# Reading a nanobody interface on mannitol enzyme IIA

The surface this nanobody covers is built from helices, strands and loops, with leucines and methionines lying among charged and polar side chains. It belongs to the bacterial mannitol-specific phosphotransferase enzyme IIA component. Every structure and binding verdict here comes from prediction, not measurement.

Target sequence: MDLVKFLKKELIWVDVSCETQEDIFKTVASQGEKLHYVTSHFLSKLLEREAVFPTGLKLDGYGVALPHTDPECVSEQFIAVLTSKKGIPFQLMEDKNQSVRAEVIFVLGLNEPHSQLEVLRQLMGIIQDKGNIRALNEANSAEQIIQILKKIAVNE

Starting nanobody: QVQLVETGGGLVQPGGSLRLSCTASGFEIIAYRMYWVRQAPGKGLEWLSGISPLLGRTSYARSVKGRFTISRDNAKNTLYLQMNSLQPDDTAVYFCVKLGGFWFPGEDEEYWGQGTQVTVSS

Predicted complex (target, then binder):
């Protein structure tokens, strides 16, 4: 399971108090810059891409989002995970005039095409199972998020 | 390399049905917006149907809604167009189109198949 190798404990936040996607992106970008995982352009490029190509996904009774941006903004590959019990509004991938409250947000810092495709396939398997999203949203720590995702990878 | 190969076209009588297939290689269809488009003899391109990346939400042109159904099989990397209640003005070359990928920001190129002829005799 290659998704797990990109998880960084310092880039996992549970039940964030953020109200907007901009707050989410600022949180991830600030820490990603501190860790030297992203360039100073990451925040602005992430906001720009989400506005043009929204990543909100409305599933049966829950929402997720997969924000990501230009590979040149990424120095070290990572997957940031943020949960929000109340959800953060994201426009829908299929219709930017509609939105969903994303309860789990995967902010992706991927800069290799093979990694991007492999992570996409793994994430699609994860997010379409309501039980997985509920488990992630009930986690109380970054360590629990990592253990849940590791368990999903083993039990495919 | 990216390839799209359409099959399933042919001659059909009015009121008949056909199922078109578009087998993709060189990319995963789940990651991209995919369209069916047609070009009738002597006419411009007409968008018919689309399927969104990831969740596969579908949309249709008014002229085909209720008669045509887009679907995909991610395991077979294949896009389908089920066409029912065909009429003579559905006669066209039908193309499968890959749009720029939601997942790969630098890859916004669209690719077209060679097309498959559908002829509805009147």
């Amino acid at each position: 399971m290659d998704l797990v190798k990109f998880l960084k404990k310092e880039l996992i936040w549970v039940d964030v108090s953020c109200e907007t996607q901009e707050d989410i992106f600022k949180t991830v970008a600030s820490q990603g810059e501190k860790l030297h995982y992203v360039t100073s352009h990451f925040l602005s490029k992430l906001l720009e891409r989400e506005a043009v190509f929204p990543t909100g996904l409305k599933l049966d009774g829950y929402g997720v989002a997969l924000p990501h941006t230009d590979p040149e903004c990424v120095s070290e590959q990572f997957i940031a995970v943020l949960t929000s019990k109340k959800g953060i509004p994201f426009q829908l991938m299929e219709d930017k005039n509609q939105s969903v409250r994303a309860e789990v947000i995967f902010v992706l810092g991927l800069n290799e095409p093979h990694s991007q495709l492999e992570v996409l396939r793994q994430l699609m398997g994860i997010i379409q199972d309501k039980g997985n999203i509920r488990a992630l949203n009930e986690a109380n720590s970054a360590e629990q998020i990592i253990q849940i995702l590791k368990k999903i990878a083993v039990n495919e | 390399q990216v390839q799209l190969v359409e099959t399933g076209g042919g001659l059909v009588q009015p009121g008949g049905s056909l199922r078109l297939s578009c087998t993709a290689s060189g990319f995963e269809i789940i990651a991209y917006r995919m369209y069916w488009v047609r070009q009738a003899p002597g006419k411009g391109l007409e968008w018919l149907s689309g399927i969104s990346p990831l969740l596969g939400r579908t949309s249709y042109a008014r002229s085909v809604k209720g008669r045509f159904t887009i679907s995909r099989d991610n395991a077979k990397n294949t896009l389908y167009l089920q066409m029912n209640s065909l009429q003579p003005d559905d006669t066209a070359v039908y193309f499968c189109v890959k749009l720029g990928g939601f997942w790969f920001p630098g890859e916004d190129e669209e690719y077209w198949g060679q097309g498959t002829q559908v002829t509805v005799s009147s």

Numbering runs sequentially along each chain and follows no antibody scheme. Each design makes one replacement in the current lead, the best design so far, within one of the binding loops CDR1, CDR2 and CDR3.

## CDR3 and the polar side of CDR2

Problem. Good or bad for predicted binding: tyrosine in place of the binder's Trp103?

Solution. Neither good nor bad, so the starting nanobody remains the lead. This CDR3 tryptophan rests against target Leu66, His68, Leu108, Gln116 and Leu120 and hydrogen-bonds to the Gln116 backbone. Tyrosine only grazes target Arg49 and His68. The contacts do not explain why so much can be lost without penalty.

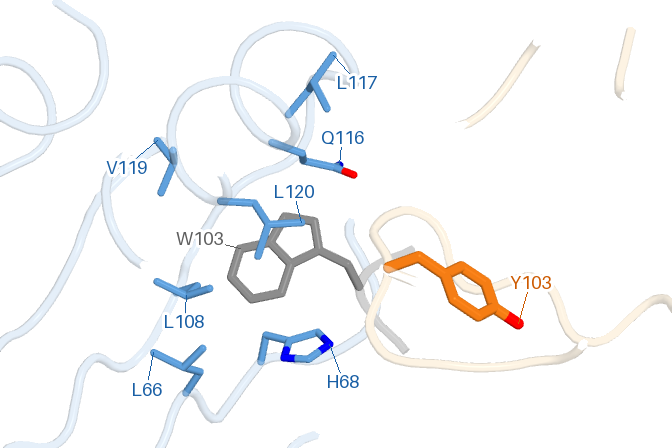
Tyrosine (orange) in place of Trp103 (gray), with target residues including His68, Leu108, Gln116 and Leu120 in blue. Only one of the repeated predictions is pictured each time, with dashes for its possible hydrogen bonds; the text counts only contacts that most of the models share.

Problem. Does asparagine in place of Arg57 make this binder stickier in the model?

Solution. No, about equally sticky, and the lead stands. In CDR2, arginine forms a salt bridge with target Glu94 and a hydrogen bond to the backbone of target Lys58. Asparagine loses both but hydrogen-bonds to Glu94, which may compensate.

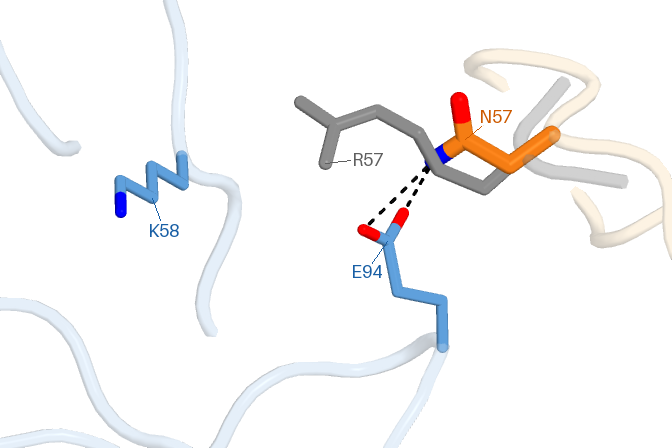
Asparagine in place of Arg57, beside target Lys58 and Glu94.

Problem. True or false: asparagine in place of the binder's Phe104 strengthens predicted binding.

Solution. True, predicted binding improves greatly, and this design becomes the current lead. Phenylalanine leans on target Gln116, whereas asparagine makes no lasting contact. Its CDR3 neighbors change too: Phe102 gains target Leu108 while losing a backbone hydrogen bond to target Arg49, and Trp103 gains target Leu110. Removing one ring may let the adjacent rings settle better among the leucines.

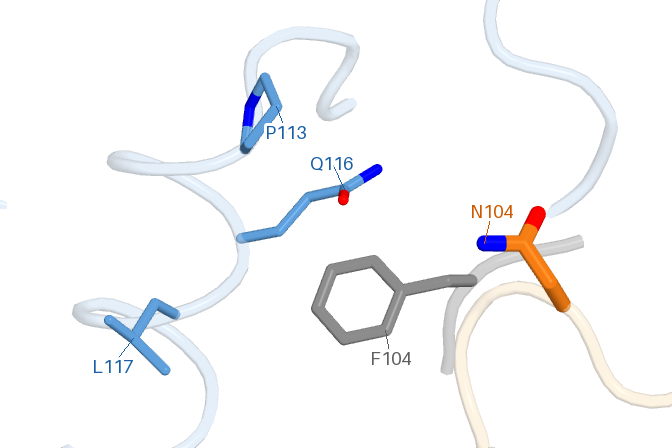
Asparagine in place of Phe104, with target Pro113, Gln116 and Leu117.

Problem. Does the binder with threonine in place of Arg57 lose predicted affinity?

Solution. No, predicted affinity is preserved, though without a gain the lead keeps arginine. Packing and a salt bridge with target Glu94 give way to a hydrogen bond with the same residue. A small neutral donor appears sufficient here.

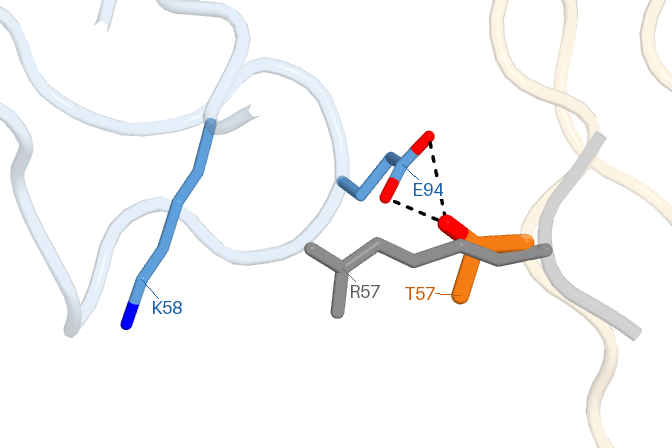
Threonine in place of Arg57, near target Lys58 and Glu94.

Problem. Good or bad for modelled binding: glutamine in place of the binder's Ser52?

Solution. Good, and Gln52 joins Asn104 in the current lead. Glutamine still touches target Glu94 but lacks serine's hydrogen bond to it. Further along CDR2, the backbones of Gly56 and Arg57 now bond to Glu94, and Arg57 gains a salt bridge with target Asp95. The benefit plausibly comes from how the whole loop meets this acidic pair.

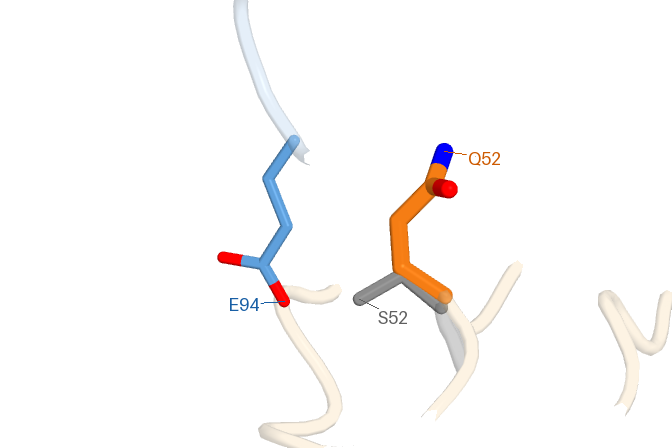
Glutamine in place of Ser52, beside target Glu94.

Problem. With Gln52 present, does threonine in place of Arg57 make this binder stickier?

Solution. No, it is predicted to be about equally sticky, and arginine stays. The salt bridge with target Asp95 goes, as does the contact of binder Leu55 with target Gln128. Threonine holds target Glu94 through both backbone and side chain, perhaps offsetting those losses.

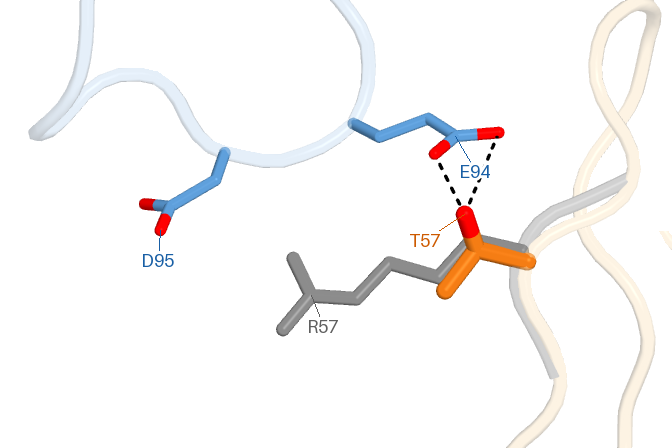
Threonine in place of Arg57, with target Glu94 and Asp95.

## Across the target's helices and strands

Problem. True or false: arginine in place of the binder's Glu28 strengthens predicted binding.

Solution. False; predicted binding is essentially unchanged, and the lead keeps glutamate. Reversing this CDR1 charge removes a salt bridge with target Arg121, while either side chain lies against target Leu117. The bridge may be worth little, as is common where water competes for surface charges.

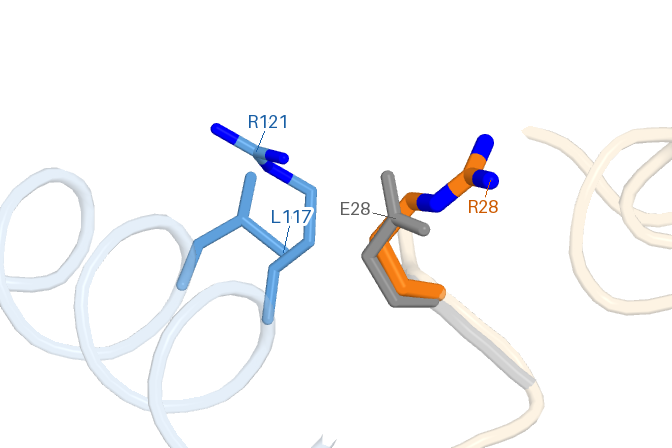
Arginine in place of Glu28, near target Leu117 and Arg121.

Problem. Does the binder with glycine in place of Leu55 lose computed affinity?

Solution. Yes, much computed affinity is lost, so leucine stays. From CDR2 it reaches target Leu57, Leu59 and Gln128, whereas glycine merely brushes target Glu94. Removing the side chain probably uncovers the hydrophobic strand surface and may also loosen the loop.

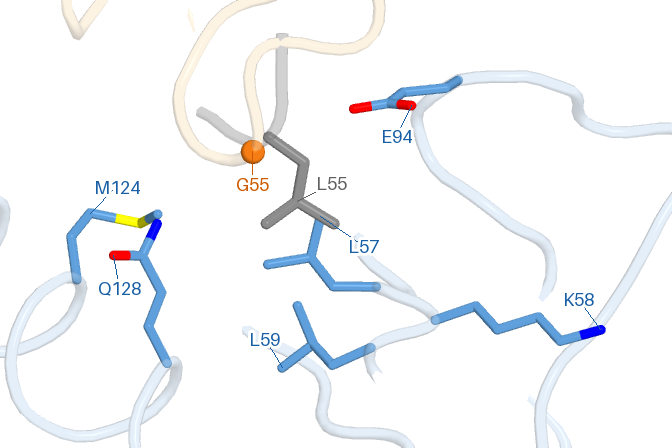
Glycine in place of Leu55, with target residues including Leu57, Leu59, Glu94 and Gln128.

Problem. Good or bad for predicted binding: proline in place of the binder's Phe102?

Solution. Very bad, and the lead is unchanged. Phenylalanine nestles among target Leu66, His68, Met93, Leu108 and Leu120, with a backbone hydrogen bond to His68. Proline keeps only Met93 of these, touching target Phe53 and bonding through its backbone to target Arg49 instead. CDR2 also loses its backbone bonds to target Glu94. Proline's compact ring seems unable to fill the space phenylalanine occupies.

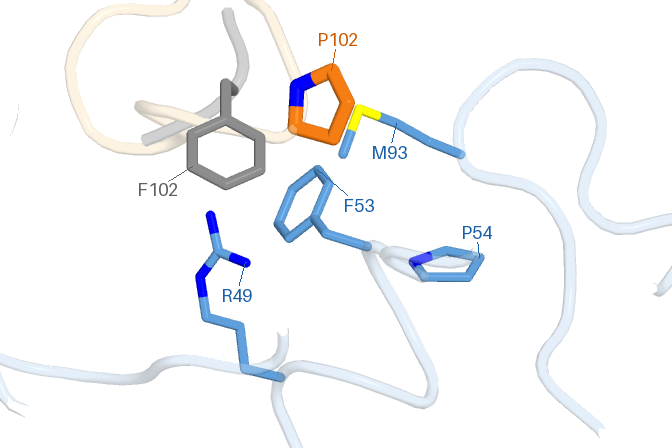
Proline in place of Phe102, with the old binder laid onto the new pose beside target Arg49, Phe53, Pro54 and Met93.

Problem. Does phenylalanine in place of Ile30 make this binder stickier in the model?

Solution. Yes, stickier, and Phe30 is carried into the current lead. Isoleucine at this CDR1 position touches target Met124, while phenylalanine spreads over target Leu117, Leu120 and Arg121. A broad ring likely suits these helical leucines and the arginine's hydrocarbon stem, enough to outweigh binder Leu54 parting from target Leu57.

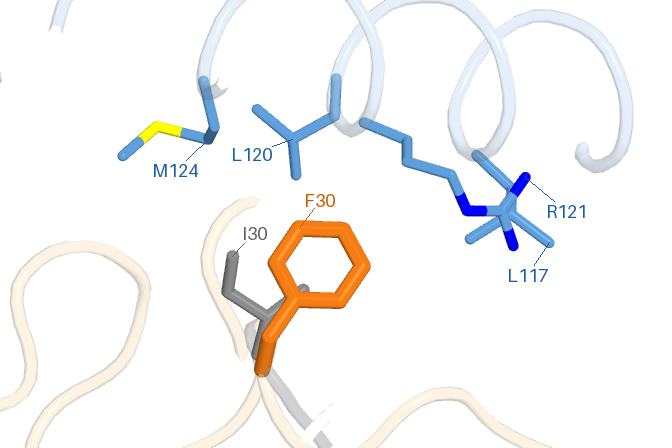
Phenylalanine in place of Ile30, with target Leu117, Leu120, Arg121 and Met124.

## CDR3 and the target's loops

Problem. True or false: arginine in place of the binder's Phe102 strengthens predicted binding.

Solution. False; predicted binding gets far weaker, and the design is set aside. Arginine hydrogen-bonds to the backbones of target Phe53, Pro54 and Met93, but gives up phenylalanine's contacts with target Leu66, Leu108 and Leu120. Binder Phe30 and Leu54 also lose some packing. New polar bonds apparently cannot repay the lost hydrophobic burial.

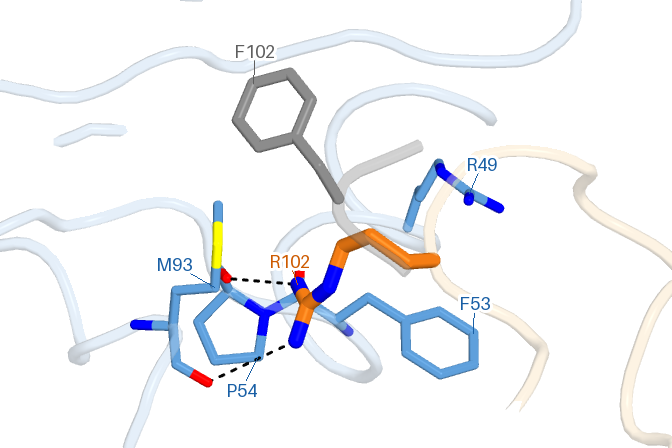
Arginine in place of Phe102, with the old binder laid onto the new pose near target Arg49, Phe53, Pro54 and Met93.

Problem. Does the binder with leucine in place of Phe102 lose modelled affinity?

Solution. Yes, modelled affinity falls sharply, so phenylalanine remains. Leucine retains target His68, Met93 and Leu120 but misses target Leu66 and Leu108, and binder Arg57 loses its bridge to target Asp95. Proline and arginine miss the same leucines, suggesting that this position needs the ring's reach and shape as well as hydrophobicity.

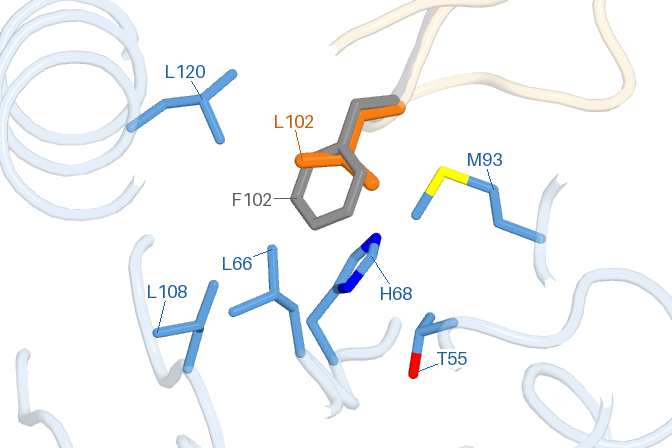
Leucine in place of Phe102, among target Thr55, Leu66, His68, Met93, Leu108 and Leu120.

Problem. Good or bad for computed binding: aspartate in place of the binder's Gly106?

Solution. Neither, and glycine is retained. Aspartate rests against target Phe53, which glycine hardly reaches, and binder Leu55 picks up target Met124. The added contact brings no clear gain, possibly because a carboxylate is a mediocre partner for a nonpolar ring.

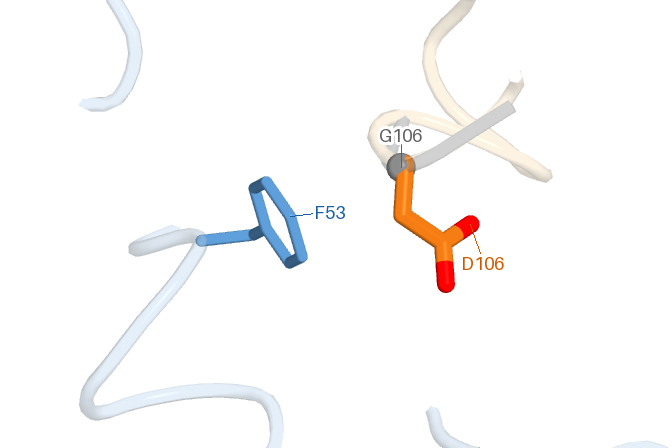
Aspartate in place of Gly106, beside target Phe53.

## Along CDR2 and CDR3

Problem. With Phe30 now present, does threonine in place of Arg57 make this binder stickier?

Solution. No, the prediction is about equally sticky, and the lead holds. Threonine gives up the salt bridge with target Asp95 but bonds to target Glu94 through backbone and side chain. Binder Gly56 loses its own bond to Glu94, so neither that bond nor the bridge looks indispensable.

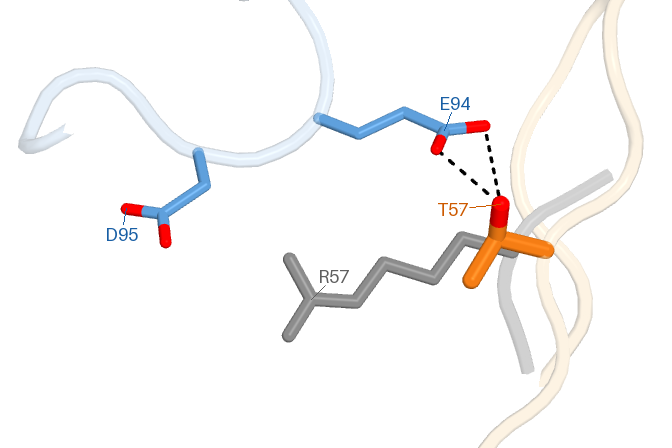
Threonine in place of Arg57, next to target Glu94 and Asp95.

Problem. True or false: phenylalanine in place of the binder's Leu55 strengthens modelled binding.

Solution. False; modelled binding gets weaker, and leucine is kept. The ring preserves contact with target Leu57 and Gln128 and adds target Leu59, Met124 and Ile127. However, binder Gly56 and Arg57 lose their backbone bonds to target Glu94, and the bridge to target Asp95 breaks. Taken with glycine, this suggests a size window: enough bulk to cover the patch without displacing the loop.

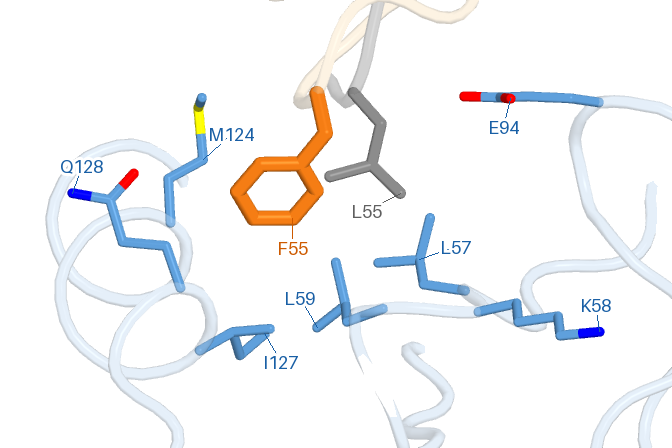
Phenylalanine in place of Leu55, with target residues including Leu57, Leu59, Met124, Ile127 and Gln128.

Problem. Does the binder with glycine in place of Pro105 lose predicted affinity?

Solution. Yes, predicted affinity is lost, and proline stays. Proline sits against target Phe53, while glycine only skims it and target Arg49. Binder Phe30 also leaves target Leu117, and the CDR2 backbone bonds to target Glu94 disappear. Proline may supply both a nonpolar face and stiffness for CDR3.

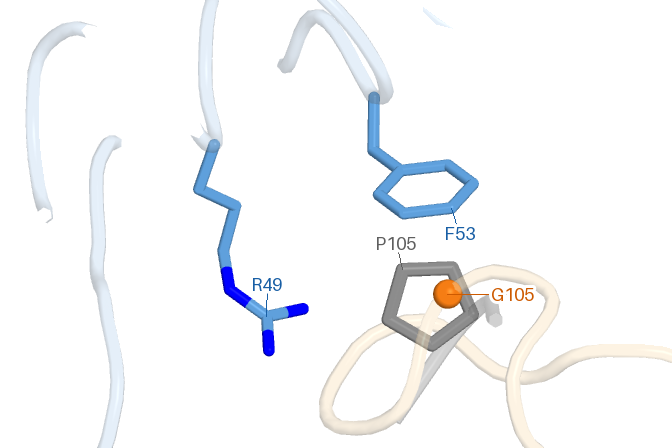
Glycine in place of Pro105, near target Arg49 and Phe53.

Problem. Good or bad for predicted binding: phenylalanine in place of the binder's Leu54?

Solution. Bad by a wide margin, so the lead is unchanged. Both side chains touch target Leu120 and Met124, but the ring trades target Met93 for Leu66. CDR2 loses its backbone bonds to target Glu94, and its Arg57 salt bridge moves from target Asp95 to Glu94. The bulkier, flatter side chain probably pushes the loop out of position.

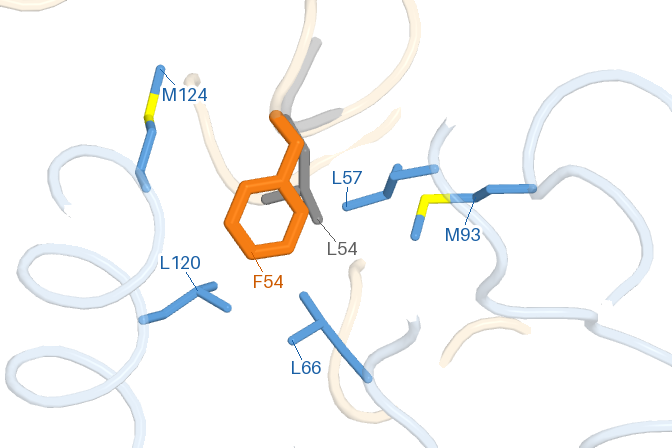
Phenylalanine in place of Leu54, among target Leu57, Leu66, Met93, Leu120 and Met124.

Problem. Does serine in place of Trp103 make this binder stickier in the model?

Solution. No, less sticky, and tryptophan remains. Its packing against target His68, Leu108, Leu110, Gln116 and Leu120 shrinks to a hydrogen bond with Gln116, and CDR2 again loses backbone bonds to target Glu94. Lost aromatic bulk is a possible cause. That inference is tentative, since tyrosine is tolerated in the starting nanobody while making hardly any contact.

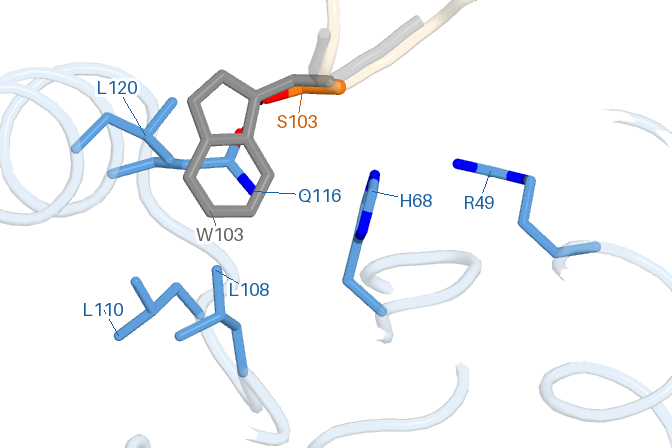
Serine in place of Trp103, with target Arg49, His68, Leu108, Leu110, Gln116 and Leu120.

## The whole interface

The best design has phenylalanine in place of Ile30, glutamine in place of Ser52 and asparagine in place of Phe104. It is predicted to bind far better than the starting nanobody, and its interface is modelled with confidence.

Its sequence: QVQLVETGGGLVQPGGSLRLSCTASGFEIFAYRMYWVRQAPGKGLEWLSGIQPLLGRTSYARSVKGRFTISRDNAKNTLYLQMNSLQPDDTAVYFCVKLGGFWNPGEDEEYWGQGTQVTVSS

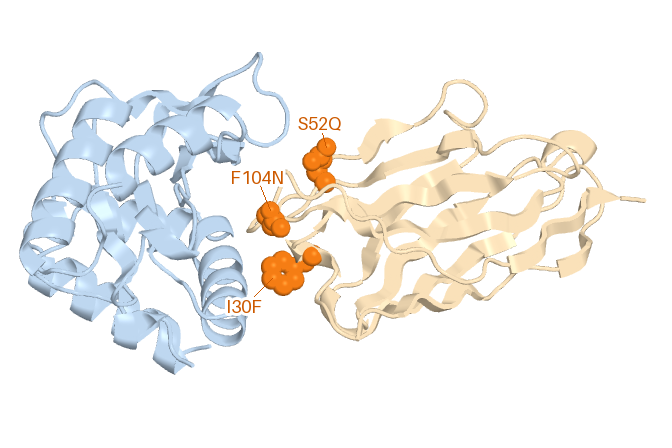
The whole complex, with the target pale blue, the binder pale orange and the side chains that differ from the start as orange spheres.

The predictions favor a binder that covers this target's leucines and methionines with closely fitted hydrophobic side chains. Binder Phe102 is central, reaching target Leu66 and Leu108 where proline, arginine and leucine do not. Beside it, they favor an aromatic residue at binder position 103, asparagine over phenylalanine at 104 and proline over glycine at 105. They also favor phenylalanine at binder position 30, against the target's helix, and leucines at binder positions 54 and 55.

At the acidic loop bearing target Glu94 and Asp95, the predictions favor glutamine at binder position 52, which comes with backbone hydrogen bonds from CDR2. Charge matters less: binder position 57 accepts neutral hydrogen-bond donors, 28 accepts a charge reversal and 106 accepts aspartate.

The replacements to avoid, on these predictions, are those that strip the side chain from binder position 55 or 105, remove the aromatic ring at 102 or 103, or crowd 54 or 55 with phenylalanine. Extra contacts at one position appear to help only when the rest of the interface stays well seated.